# Mutating a minibinder against a DUF721 protein

The starting design was a 74-residue helical minibinder, aimed at a DUF721 domain-containing protein from Luteibaculum oceani.

Target sequence, possibly one domain of the protein: MLFTLSIKRQNSEPLGAVIKRLLKAYRLNDKYYKVAIEEEWKQLMGPLITKHTESIYYKEGKLVIKLSSAVLRQELSFGKEKIMRSINKALGEPIIKTVELR

Starting binder: EEEEEEEDDDEEAIVRGARVLVKIYRELRAGESSFSPELRRIGREFLRRMESGRATPRYAREFTRRFRRLLRAQ

Computed backbone of the complex, before any changes:
Amino acid sequence: MLFTLSIKRQNSEPLGAVIKRLLKAYRLNDKYYKVAIEEEWKQLMGPLITKHTESIYYKEGKLVIKLSSAVLRQELSFGKEKIMRSINKALGEPIIKTVELR
Amino acid sequence: EEEEEEEDDDEEAIVRGARVLVKIYRELRAGESSFSPELRRIGREFLRRMESGRATPRYAREFTRRFRRLLRAQ
Repeated sequence: MLFTLSIKRQNSEPLGAVIKRLLKAYRLNDKYYKVAIEEEWKQLMGPLITKHTESIYYKEGKLVIKLSSAVLRQELSFGKEKIMRSINKALGEPIIKTVELR
Repeated sequence: EEEEEEEDDDEEAIVRGARVLVKIYRELRAGESSFSPELRRIGREFLRRMESGRATPRYAREFTRRFRRLLRAQ
């Protein structure tokens, strides 16, 4: 159920801002950030941790990552703020406000 | 639950297309691009469709598939 919207692009507007405005108009901004976070998580953490990642949930600043290994969950819990800052930096904006490892 | 999976797939297709588009244009702004001229051309076309409201889920899936195919051929 996507709307057809006419959105004008202004000169010199950053392309990322145009795309984000379009996604908000389509009401897809939270889903966009979930997908973006999944991609950055895989690149940041590498294949071992990604293999043990069962699911990623994001909504309104809250990131919840479900891990299949209790050892990894505990080790990564010490670095939750670093994880948050790394992903926010990679995305170019502070969209993650809290991180929960389950 | 089953009805929502089809709608999520359509929305996910648009979102994944937008992610590909951001990656293309981020490299173009950096002045160094690993993407071929063809990849950049289909990215510009997808953006135009988003701006005009004609970026359907079907088009987004085709765009992402073409991107992956062209990237592998690179």

The binder's first helix lay across a largely helical site. Its I14, V15, A18, L21, V22 and Y25 met a hydrophobic stretch that included target L15, I19, L23, L28 and Y32. Salt bridges joined binder E11 to target K31, binder R19 to target E39 and E40, and binder K23 to target E39. From the second helix, M50 reached target L22.

All structures and binding effects here are model predictions, and none was measured experimentally. At each step, a script mutated the incumbent, meaning the best design so far.

## The face of helix 1

The first step combined E11Y, A18V, R19Y and K23I, and what it produced was weaker predicted binding. The mutant could not be placed reliably on the target. Binder E11, R19 and K23 had all formed salt bridges, so removing their charges together may have cost too much.

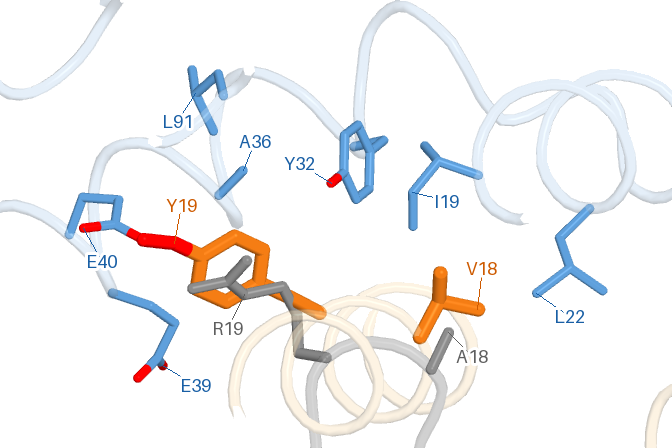
R19Y and A18V near target I19, Y32, E39 and E40, with old side chains in gray, new ones in orange and target residues in blue. These views use one predicted model apiece and draw its polar contacts as dashes; the text counts only contacts that most of the models share.

Next came E11D and A18V, and this variant's predicted affinity was higher than the incumbent's. The shorter aspartate still touched target L28 and formed the salt bridge to K31. Valine kept alanine's contacts with target L23 and Y32 and added I19, which binder L21 largely let go. Better filling of this hydrophobic patch is a plausible explanation, though neither mutation was tested alone. Both were carried forward.

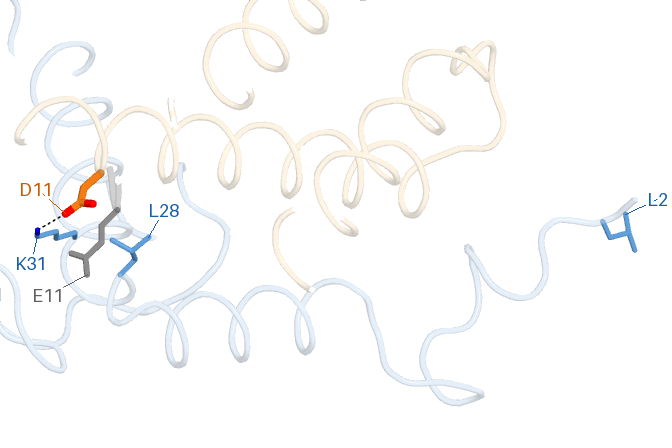
E11D with target L2, L28 and K31.

## The far end of helix 1 and its surroundings

With R29Y and R49H present, the binder's hold was predicted to loosen. Binder R29 had made no consistent contact, and R49 had only grazed target Y26. The mutant had no dependable placement, and such sparse contacts do not explain the decline.

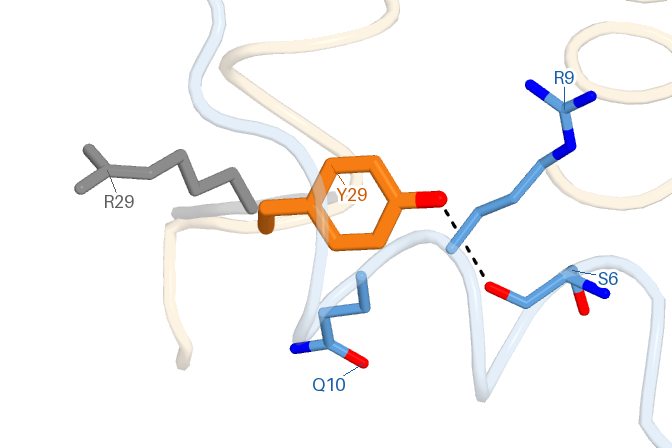
R29Y with target S6, R9 and Q10.

R26P with E32T probably made little difference to modelled binding. Binder R26 had hydrogen-bonded to the backbone of target L91, whereas proline only brushed target R9. Binder position 32 stayed clear either way. The binder resettled and its E12 gained a salt bridge to target K34, perhaps offsetting the lost bond. The incumbent stayed.

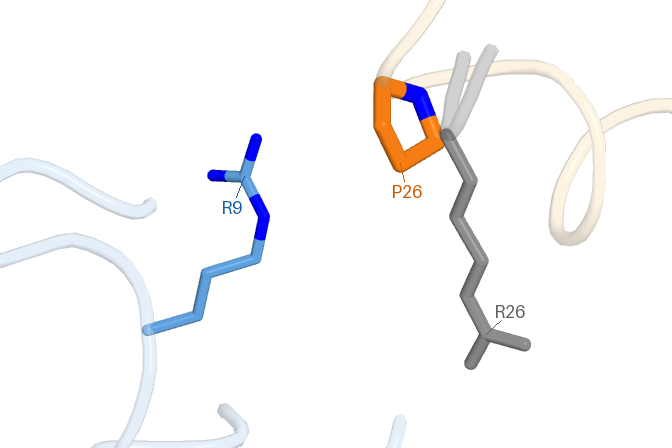
R26P near target R9, with the old binder overlaid on the new pose.

## The flanks of helix 1

R16I and L21M were evaluated next, and this binder was predicted to bind far more weakly than the incumbent. Binder R16 had rested against target V35, while L21 had lightly touched target I19. No trustworthy pose emerged. One possibility is that a hydrophobic residue at 16 sits poorly so near the target's acidic patch.

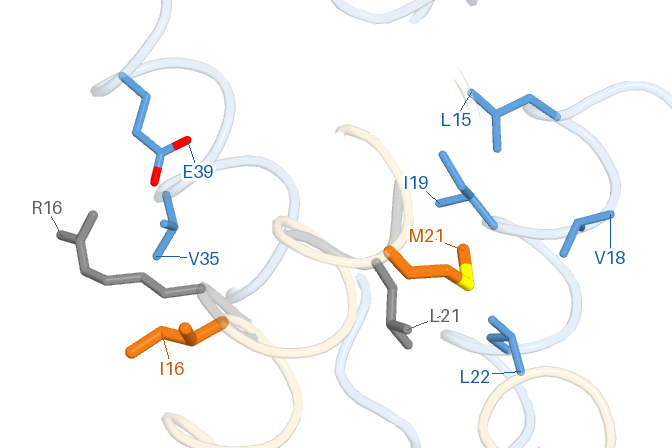
L21M and R16I with target L15, I19, V35 and E39.

What R16L with R29Y produced was weaker predicted binding. Again the complex could not be modelled with confidence. Leucine could in principle replace arginine's nonpolar contact with target V35, but not its charge. Tyrosine at 29 had also appeared in an earlier losing variant, so either mutation could be responsible.

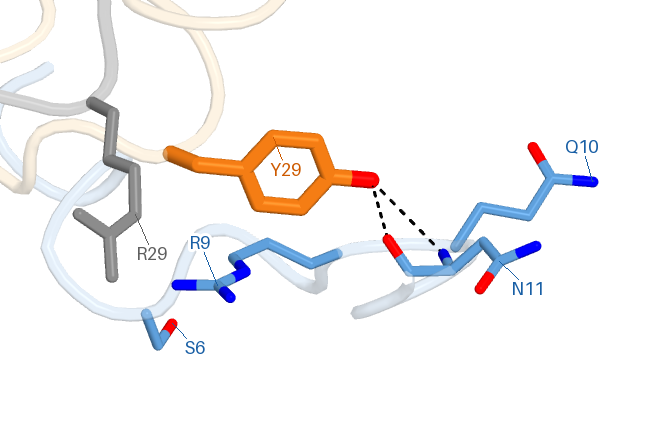
R29Y with target S6, R9, Q10 and N11.

## The target's N-terminal segment and the area around Y26

The variant carrying R29E and A55L had higher predicted affinity than the incumbent. Where arginine had found no lasting partner, glutamate lay along target L5, S6 and I7, hydrogen-bonding to S6 and to the backbone of S6 and I7. A carboxylate suits the exposed backbone NH groups of a loop. Binder L55 came lightly against target Y26, and the binder shifted, pairing its E51 with target R9. Any of these could have contributed, and both mutations were kept.

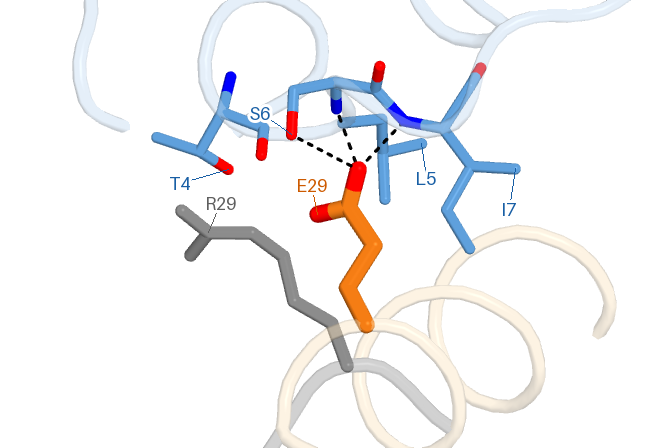
R29E beside target T4, L5, S6 and I7, with the old binder overlaid on the new pose.

Once Y25F and L47S were introduced, the predicted hold loosened sharply. Phenylalanine kept tyrosine's contact with target L15 and added I7, but serine lost leucine's contact with target R9. The binder moved, separating its V18 from target L23 and its M50 from target Y26. New salt bridges, from binder D9 to target K31 and binder R19 to target E40, apparently could not make up for the disturbed packing.

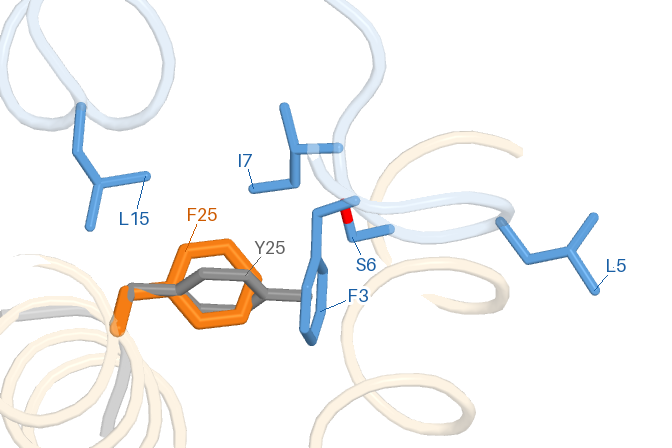
Y25F with target F3, L5, I7 and L15.

E12Q, R19K, R26D and E29Q together probably impaired modelled binding severely. Lysine at 19 kept the salt bridge to target E39 but lacked arginine's hydrogen bond to target Y32, and it touched V35 instead of A36. As the binder shifted, its D26 and Q29 lost their predecessors' contacts with the target's N-terminal segment, and Q12 lost a faint touch on target V35. The cost cannot be assigned to any one change.

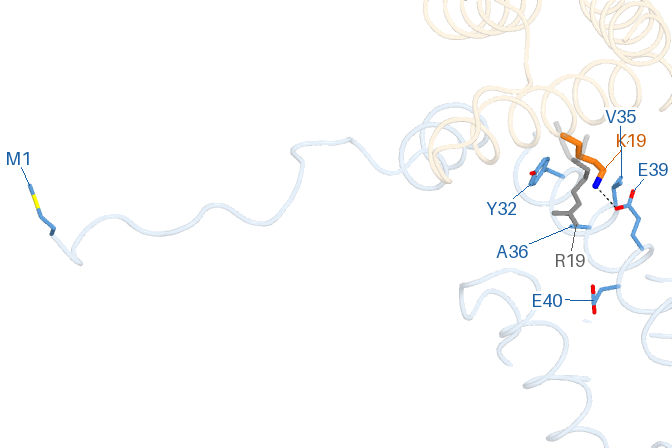
R19K with target Y32, V35, A36 and E39.

Evaluated next were D11N, E29V, M50Q and L55I, and this binder was computed to bind much more weakly. Neutral N11 lost the salt bridge to target K31, and V29 left the target's loop. Binder M50 had nestled against target L22, L23 and Y26, with a backbone hydrogen bond to Y26, but polar glutamine retained only L22. I55 skimmed target Y26 as leucine had. The binder also moved and its E51 parted from target R9, so the damage seems widely spread.

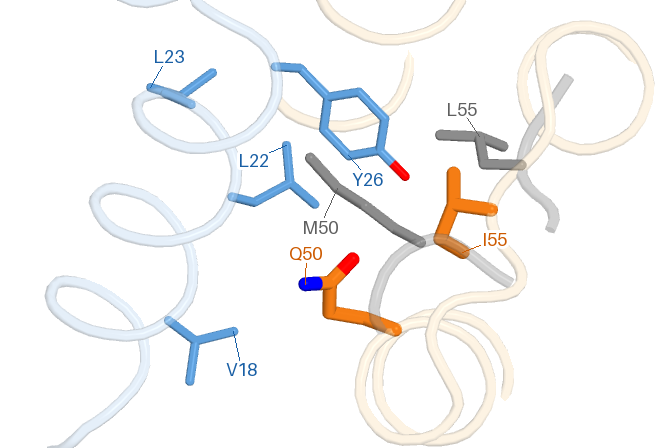
M50Q and L55I with target L22, L23 and Y26.

What V22T and L55Q produced was a drop in predicted binding. Binder V22 had leaned on target L5, while in the rearranged complex threonine only grazed target L15. Q55 actually made fuller contact with target Y26 than leucine had. Threonine resembles valine in shape but carries a hydroxyl, which may be unwelcome in these hydrophobic surroundings.

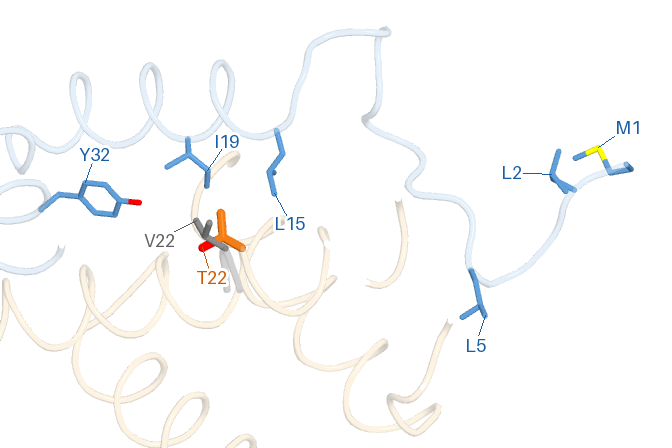
V22T with target L2, L5, L15 and I19.

The R26I and E51I variant showed lower predicted affinity than the incumbent. Isoleucine at 26 lost arginine's contact with target L5. At 51, it stayed against target L22 but gave up the salt bridge to target R9. Both replacements are shorter and uncharged, so reduced reach may have mattered.

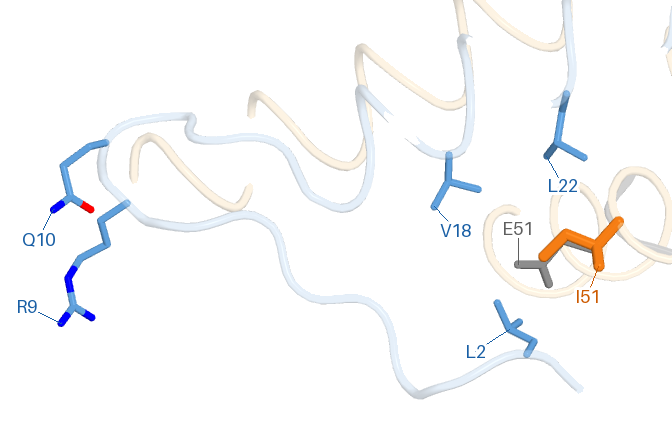
E51I with target R9, V18 and L22.

## The helix bearing target Y32, and the interface edges

With V15A, R19Y, I42M and E51R in place, the hold was predicted to tighten. Binder Y19 lay against target Y32, A36 and E39 and hydrogen-bonded to E40, replacing arginine's bonds to Y32 and E39. Tyrosine suits such a boundary, offering both a broad ring and a polar tip. The smaller A15 kept target K31 and Y32 but released L28 and V35, and M42 stayed out of contact. R51 still touched target L22, though it lost R9 and approached the like-charged R21.

Binder R16 took over the salt bridge to target E39, D9 replaced D11 as the charged partner of target K31, and L21 regained target I19. This reshuffling may explain why R19Y was accommodated here, unlike in the first step. All four mutations were carried forward, with no way to separate the credit.

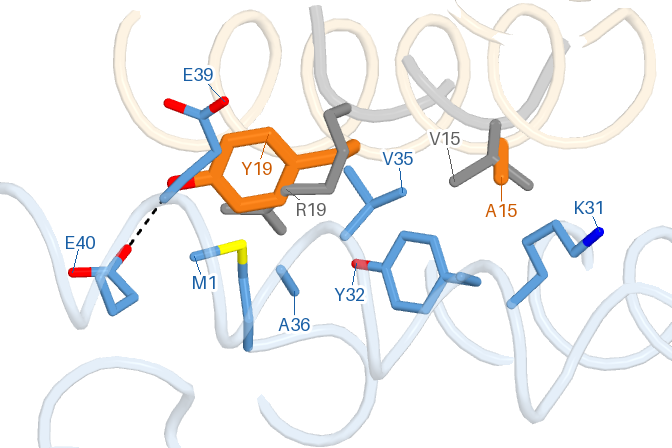
R19Y and V15A with target K31, Y32, A36, E39 and E40.

E29R and P37E probably left modelled binding about the same. Restoring arginine at 29 erased glutamate's contacts with target L5, S6 and I7, while binder position 37 remained away from the target. The contacts do not explain this tolerance, but it suggests that the hydrogen bonds to the loop were dispensable in this background. The incumbent remained.

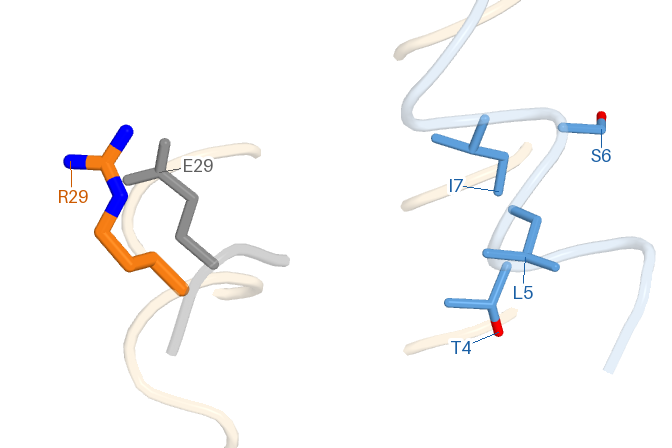
E29R with target T4, L5, S6 and I7.

D11E and E12V were evaluated together, and this binder was predicted to bind about as strongly as the incumbent. Binder E11 took the salt bridge to target K31 from D9. Valine at 12 touched target K31, shedding both an attraction to K34 and a possible repulsion from E38. Binder R16 lost its pairing with target E38, and E29 its bond to the backbone of target I7. Gains and losses may have cancelled, and neither mutation was kept.

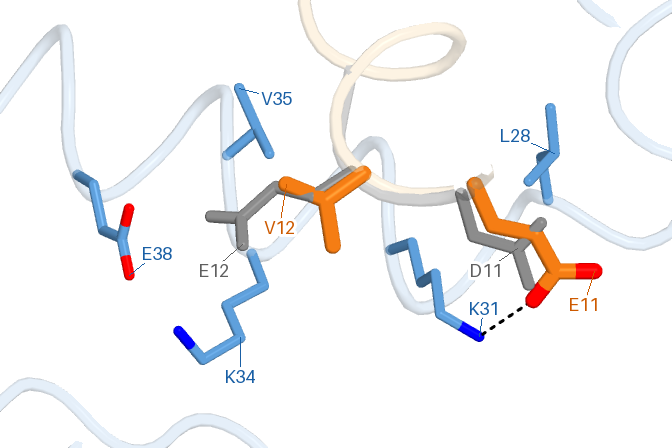
E12V and D11E with target L28, K31, K34 and E38.

## The middle of helix 1

What V18W and Y19I produced was far weaker predicted binding. No reliable pose was found. Tryptophan may be too bulky for valine's place against target L23 and Y32, and isoleucine cannot reproduce tyrosine's hydrogen bond to target E40.

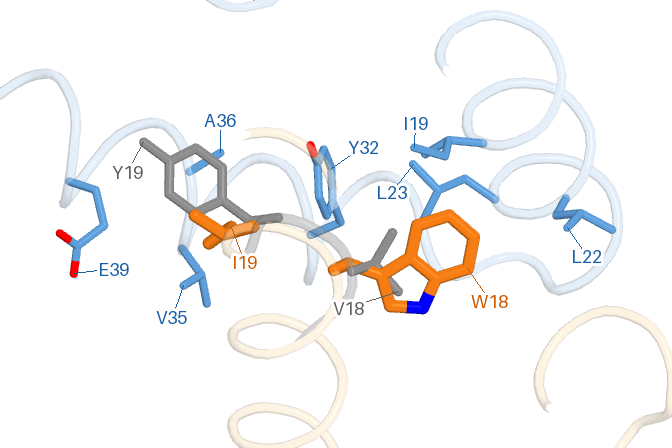
Y19I and V18W with target L23, Y32, A36 and E39.

The Y19E and Y25S variant's predicted affinity fell below the incumbent's. Glutamate still touched target Y32 and A36 and added V35, but it lost E39 and E40, acidic neighbours that would tend to repel it. Serine gave up tyrosine's packing against target L5 and I7 and only brushed L15. Binder E29 also lost its bonds to the loop's backbone, suggesting that the ring at 25 helped support that segment.

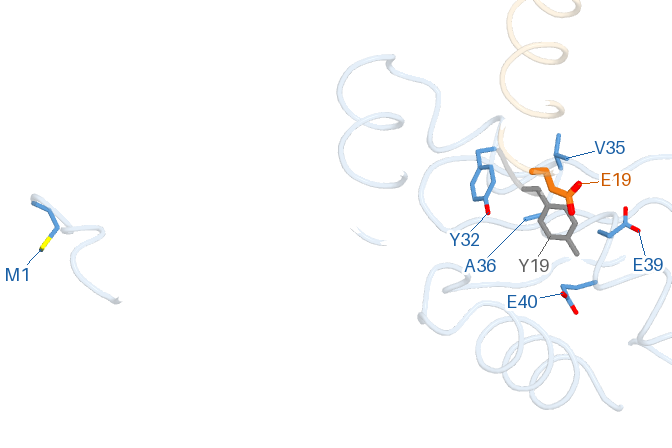
Y19E with target Y32, A36, E39 and E40.

With V22F, K23Q, G53S and L55I, the hold was expected to loosen. Phenylalanine kept target I19 but exchanged M1 and L2 for G16, K20 and Y32. Q23 lost lysine's contact with target M1 and its salt bridge to E40. S53 grazed target Y26 as glycine had, and I55 drew away from it. The binder shifted, and its Y25 and E29 lost part of their grip on the N-terminal segment, possibly because of the larger ring at 22.

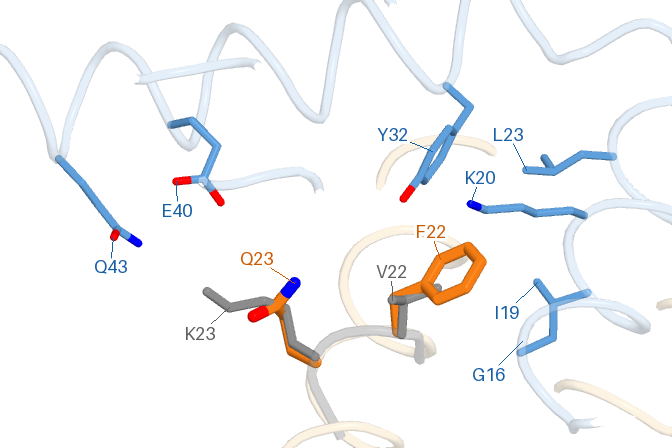
V22F and K23Q with target G16, I19, K20, Y32 and E40.

## What this target wants

The best design overall carried E11D, V15A, A18V, R19Y, R29E, I42M, E51R and A55L. Its predicted binding was far better than the starting design's, and its interface was modelled with confidence.

Final binder: EEEEEEEDDDDEAIARGVYVLVKIYRELEAGESSFSPELRRMGREFLRRMRSGRLTPRYAREFTRRFRRLLRAQ

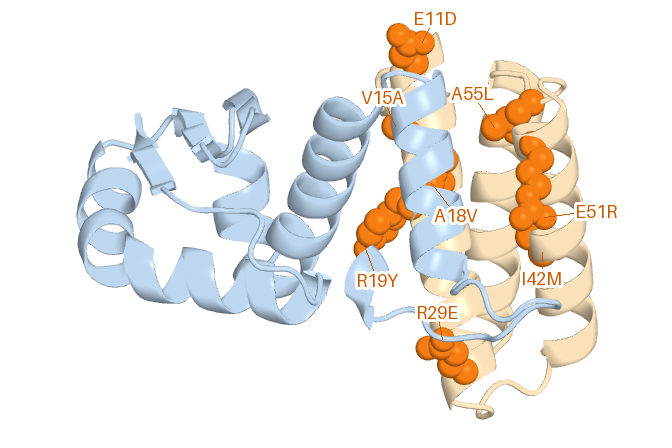
The final complex, with the target in pale blue, the binder in pale orange and side chains that differ from the start as orange spheres.

Because mutations always came in groups, the preferences at individual positions are inferences. The predictions favor a closely fitted hydrophobic face on the binder's first helix: compact valines at 18 and 22, supported by I14, A15 and L21, against target I19, L23, L28 and Y32. They also favor tyrosine at binder 25, spanning target L5, I7 and L15, and methionine at binder 50, against target L22 and Y26.

Beside the target's acidic E38, E39 and E40, they favor tyrosine at binder 19, accompanied by positive charges at 16 and 23. Binder R68 supplied a further salt bridge to target E39. Target K31 suits an acidic partner, which binder position 9 or 11 could provide. Glutamate at binder 29 fitted the target's N-terminal loop, but appeared optional by the end.

The predictions discourage bulky aromatics at binder 18 or 22, polar replacements at 22 or 50, a small residue at 25, an acid at 19, and removing charges wholesale from the edges of the hydrophobic face.